Client: The target is a glycosyltransferase family 2 protein from Gammaproteobacteria: MRCALVIPTRNAGAHLDRLLPALAAQRRQPDSILVVDSRSSDDTVERFRAFGARVEVIEPASFNHGGTRRWASQQVEADALVYLS

The starting antibody Fv, numbered sequentially along each chain, is: VH: EVQLVQSGAELKKPGESLKISCKASGYSFTSHSLVWVRQMPGEGLEWMGSIFPEVSFFRYSLSFEGRVTFSVDKSTTTAYLQWSSLKVSDSAIYYCARVDYDEGDYYRLEPWGQGTLVTVSS VL: DIVMTQSPSSLSASVGDRVTITCRASQSVGKYLNWYQQKPGKAPKVLIYAASTLASGIPSRFSGSGSGSHFTLTISSLQPEDFATYYCQENAYFPRYTFGQGTKVEIK

Consultant: All structures and binding effects here are computed estimates that only experiments could confirm.

Client: Heavy-chain V55, in CDR-H2, rests against target L20, P21 and F51. Is V55->I deleterious to binding?

Consultant: Yes, it is predicted to be deleterious. No reliable pose emerges, so the new contacts are unknown. This hydrophobic patch may lack room for another methyl group.

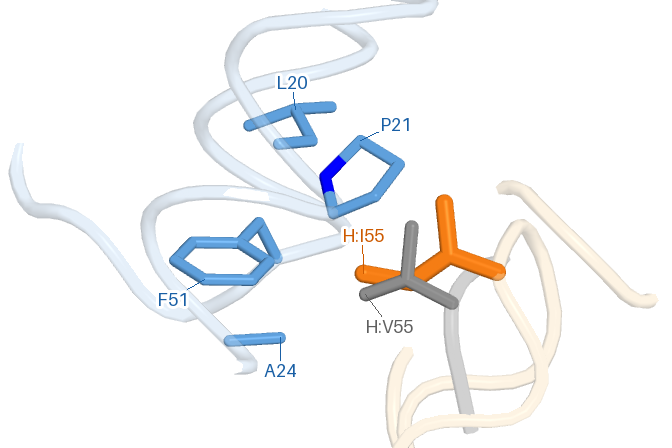
Heavy-chain V55->I beside target L20, P21, A24 and F51, with the old side chain gray, the new one orange and target residues blue. These views use one predicted model apiece and draw its polar contacts as dashes; the discussion ignores those that don't recur across predictions.

Client: Heavy-chain T30 grazes target A50, and Y101, in CDR-H3, lies against target R49. Does T30->N/Y101->W render the binder less effective?

Consultant: No, more effective in the prediction, and this candidate becomes the incumbent. Both residues keep the same partners. The broader indole may cover the arginine better, but this pair alone cannot assign credit.

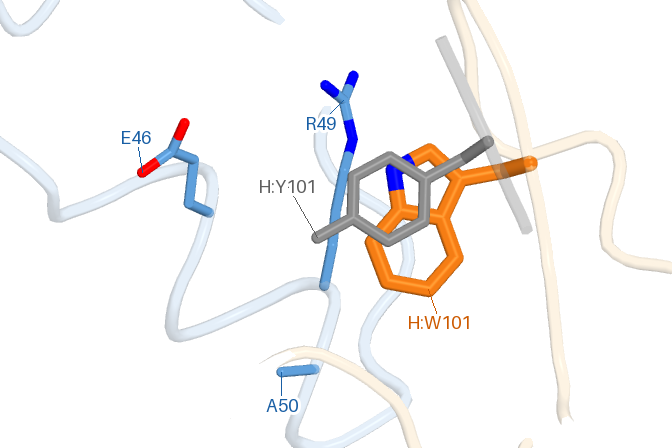
Heavy-chain Y101->W with target E46, R49 and A50.

Client: Heavy-chain E54 forms a salt bridge with target R47, though it sits near the like-charged target D17. With E54->G, would the binder hold on more firmly?

Consultant: No, it is expected to hold far less firmly. The complex has no dependable pose. The salt bridge probably outweighs any repulsion, and glycine may also loosen the loop.

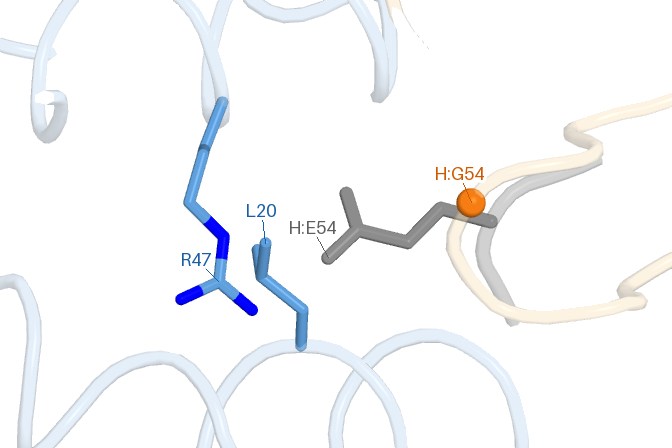
Heavy-chain E54->G with target L20 and R47.

Client: Light-chain F94, in CDR-L3, touches target I33 and G52. Is F94->W harmful?

Consultant: No, it is predicted to be about neutral, so the incumbent stays. Tryptophan also reaches target Q29, P30 and F51, with hydrogen bonds to the backbone of D31 and F51, and light-chain S28 bonds to target E77. However, heavy-chain F57 loses target F51, which may offset those gains.

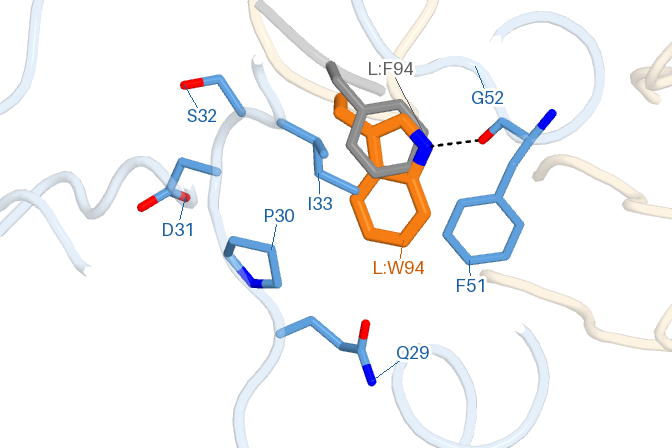
Light-chain F94->W with target Q29, P30, D31, S32, I33, F51 and G52.

Client: Heavy-chain Y107 hydrogen-bonds to the backbone of target A53. Does Y107->G make the binder less effective?

Consultant: Yes, the modelled binding is weaker. Glycine makes no lasting contact, and heavy-chain D105 loses its hold on target R54 and V55. The tyrosine may both anchor CDR-H3 and position its neighbours.

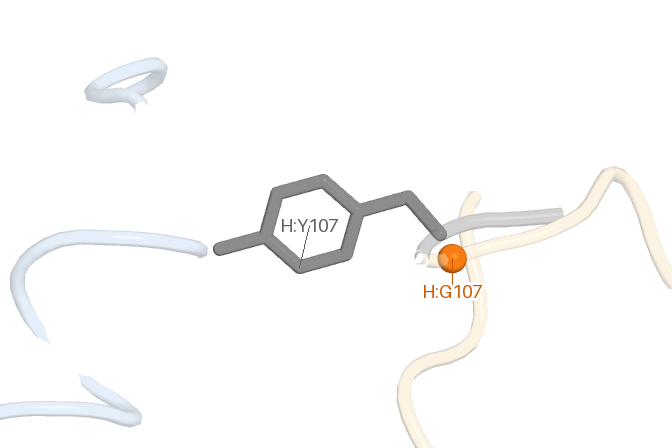
Heavy-chain Y107->G, with the old binder laid onto the new pose and no target residue near enough to be drawn.

Client: Back at heavy-chain E54, paired with target R47 and close to D17, would E54->Y give a firmer hold?

Consultant: No, the predicted hold is far weaker, with no trustworthy pose. A large ring fares as badly as glycine, suggesting that the missing negative charge is the problem.

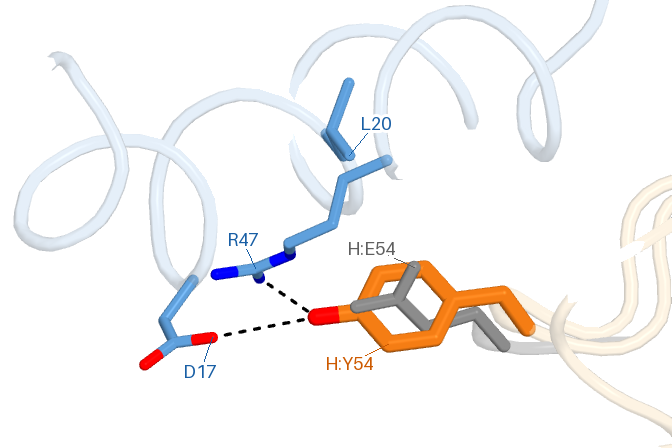
Heavy-chain E54->Y with target D17, L20 and R47.

Client: Light-chain P95 only brushes target D31. Is P95->M deleterious?

Consultant: No, it is computed to be advantageous and joins the incumbent. Methionine itself just skims target F51 and G52. Heavy-chain S33 gains a hydrogen bond to the backbone of target A50 and heavy-chain F52 now touches A50, while heavy-chain V55 leaves target F51. Removing proline may let the loops settle differently.

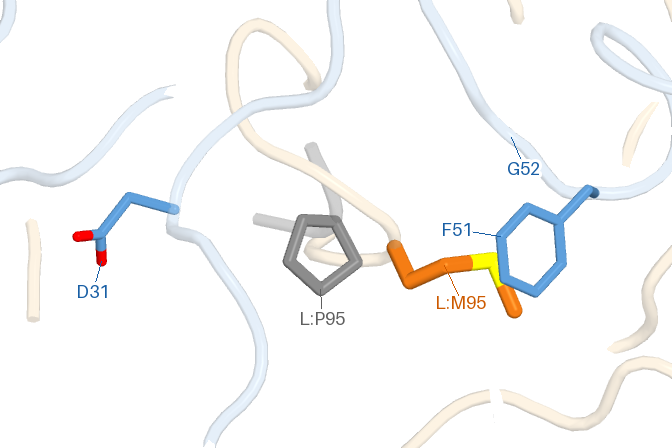
Light-chain P95->M with target D31, F51 and G52.

Client: Heavy-chain D105 leans on target R54 and hydrogen-bonds to the backbone of target V55. Does D105->S reduce the binder's effectiveness?

Consultant: No, predicted binding improves, and the edit is carried forward. Serine keeps both contacts and adds a hydrogen bond to target R49, as does the heavy-chain G104 backbone. Light-chain S28 also meets target E77. A small, neutral hydroxyl may fit better here, near the acidic target E56.

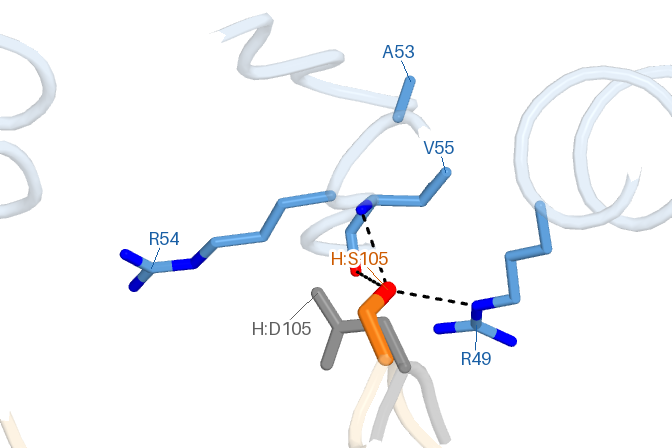
Heavy-chain D105->S with target R49, A53, R54 and V55.

Client: Light-chain F94 now nestles against target S32, I33, F51 and G52, with a backbone-to-backbone hydrogen bond to D31. Would F94->Y hold the target more firmly?

Consultant: No, less firmly, according to the prediction. Tyrosine keeps those contacts, touches target P30 and bonds to Q29, while light-chain S28 bonds to target E77. The contacts don't explain the decline, though burying a hydroxyl may carry a cost.

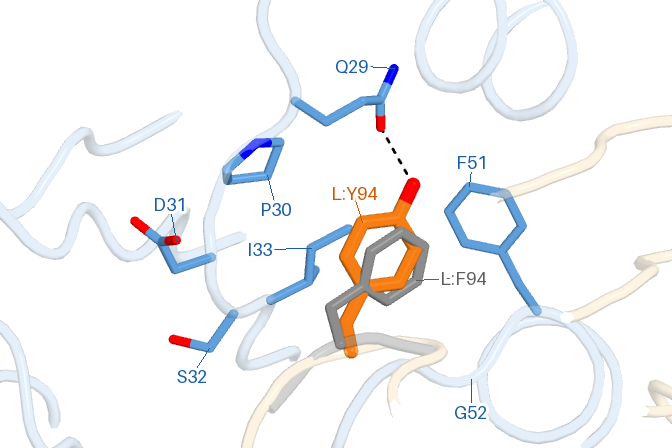
Light-chain F94->Y with target Q29, P30, D31, S32, I33, F51 and G52.

Client: Heavy-chain F52 presses on target L20, A50 and F51, and the heavy-chain G104 backbone bonds to target R49. Is F52->R/G104->Y deleterious?

Consultant: Yes, the predicted damage is large. No convincing pose remains. Arginine brings charge to a hydrophobic patch, and tyrosine may crowd the loop; either or both could be responsible.

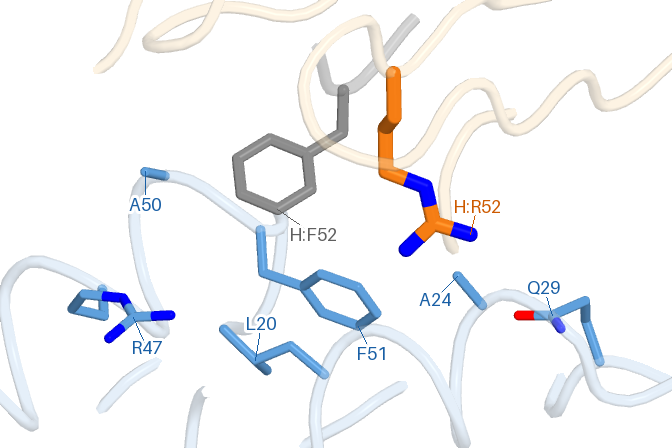
Heavy-chain F52->R with target L20, A24, Q29, R47, A50 and F51.

Client: Heavy-chain R59 hydrogen-bonds to the backbone of target P30. Does R59->M leave the binder less effective?

Consultant: No, about equally effective as modelled, and the incumbent keeps arginine. Methionine trades that bond for contact with target Q29, and heavy-chain Y107 gains a bond to the backbone of target R49. The charge seems dispensable.

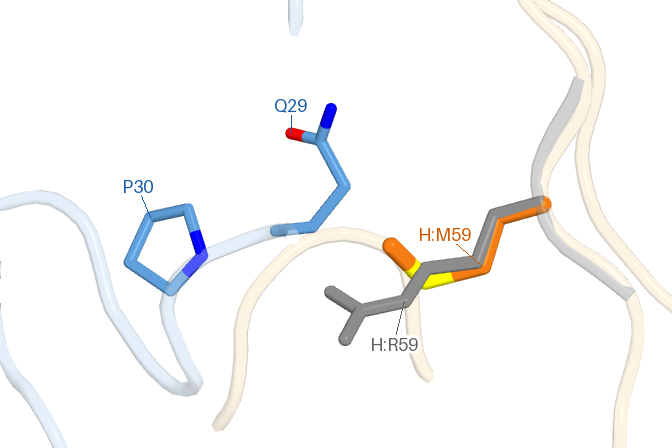
Heavy-chain R59->M with target Q29 and P30.

Client: Heavy-chain Y107 now lies across target R49, G52 and A53, still bonded to the A53 backbone. Would Y107->S tighten the hold?

Consultant: No, the expected hold is much looser. Serine has no stable contact, and the backbone bond to target R49 passes from heavy-chain G104 to E103. As with glycine, the ring's reach and surface are gone, and a short hydroxyl apparently cannot replace them.

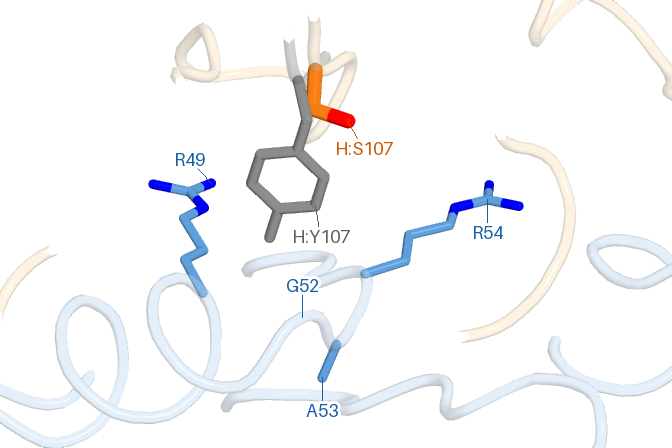
Heavy-chain Y107->S with target R49, G52, A53 and R54.

Client: Heavy-chain W101 covers target R49 and A50, while light-chain F94 contacts target D31, S32, I33, F51 and G52. Is heavy-chain W101->Y/light-chain F94->Y harmful?

Consultant: Yes, it is predicted to be very harmful. Y101 keeps the same partners, and Y94 bonds to target Q29 but loses G52. Heavy-chain E103 and Y107 replace G104 in bonding to target R49. F94->Y alone costs less on the same incumbent, which suggests that tryptophan matters at heavy-chain 101.

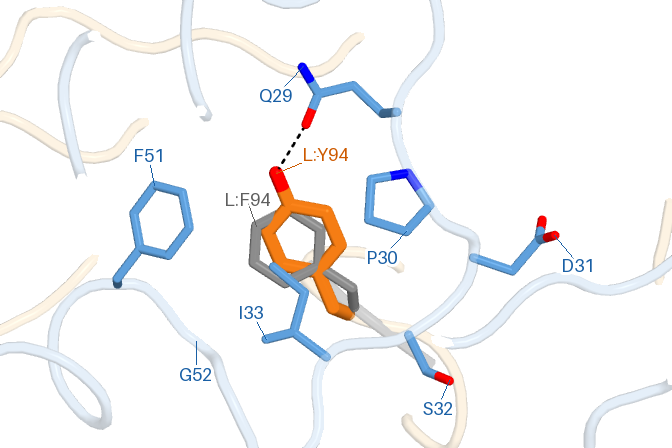
Light-chain F94->Y with target Q29, P30, D31, S32, I33, F51 and G52.

Client: Heavy-chain E54 pairs with target R47, and light-chain Y32 both rests on and hydrogen-bonds to target R54. Does heavy-chain E54->M/light-chain Y32->D render the binder less effective?

Consultant: Yes, far less effective in the model. Methionine scarcely reaches target R47, and aspartate makes no persistent contact despite a charge complementary to R54. Heavy-chain S33, F57 and G104 also lose contacts, while E103 and Y107 bond to target R49. Losing the salt bridge could suffice, so the cost of Y32->D is uncertain.

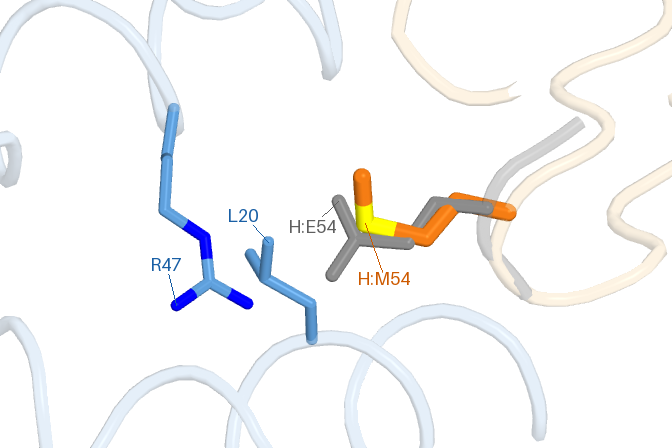
Heavy-chain E54->M with target L20 and R47.

Client: Heavy-chain F57 sits on target A24, Q29 and F51, and light-chain F94 spans target D31 to I33, F51 and G52. Would heavy-chain F57->L/light-chain F94->R hold on more firmly?

Consultant: No, the computed hold is weaker. Leucine keeps the same partners, while arginine bonds to target Q29 and loses S32. Heavy-chain V55 and E103 gain contacts, but heavy-chain S33 and F52 lose target A50, and heavy-chain R59 loses target P30. Both positions may prefer rings, though the two effects cannot be separated.

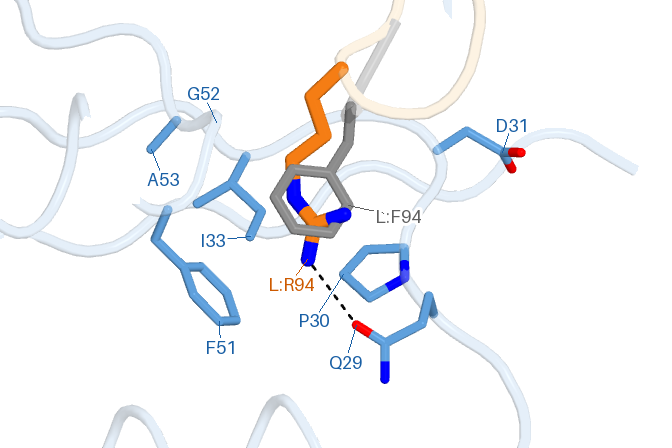
Light-chain F94->R with target Q29, P30, D31, I33, F51, G52 and A53.

Client: Which design comes out best overall?

Consultant: The one carrying heavy-chain T30->N/Y101->W/D105->S and light-chain P95->M. It is predicted to bind far better than the start, with a confidently modelled interface.

Its sequence is: VH: EVQLVQSGAELKKPGESLKISCKASGYSFNSHSLVWVRQMPGEGLEWMGSIFPEVSFFRYSLSFEGRVTFSVDKSTTTAYLQWSSLKVSDSAIYYCARVDWDEGSYYRLEPWGQGTLVTVSS VL: DIVMTQSPSSLSASVGDRVTITCRASQSVGKYLNWYQQKPGKAPKVLIYAASTLASGIPSRFSGSGSGSHFTLTISSLQPEDFATYYCQENAYFMRYTFGQGTKVEIK

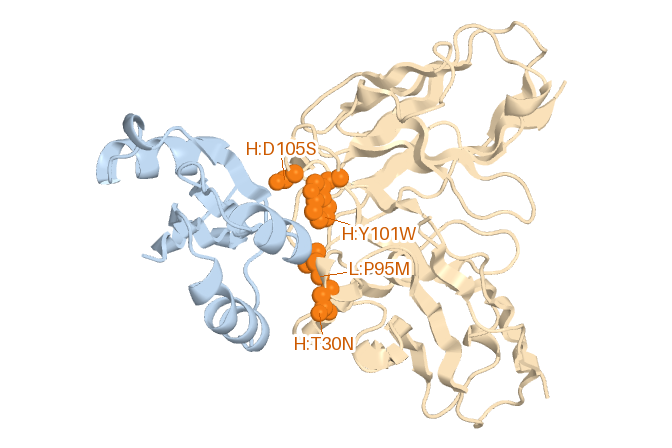
The whole final complex, with the target pale blue, the binder pale orange and side chains that differ from the start as orange spheres.

Client: What does this target want from a binder?

Consultant: The predictions favor an acid at heavy-chain 54 facing target R47, and hydrophobic cover for the helical patch around target L20, P21, A24 and F51, supplied by heavy-chain F52, V55 and F57. Along target R49 to V55, they favor heavy-chain tryptophan at 101, a small hydroxyl at 105 and tyrosine at 107, with light-chain Y32 against target R54. Light-chain 94 suits phenylalanine, or tryptophan on an earlier incumbent, beside target I33 and G52, and methionine outperforms proline at light-chain 95. Heavy-chain 59 tolerates arginine or methionine.

The predictions argue against removing the acid at heavy-chain 54, enlarging heavy-chain V55 to isoleucine, shrinking heavy-chain Y107, or placing tyrosine at light-chain 94. Extra contacts alone do not guarantee better predicted binding.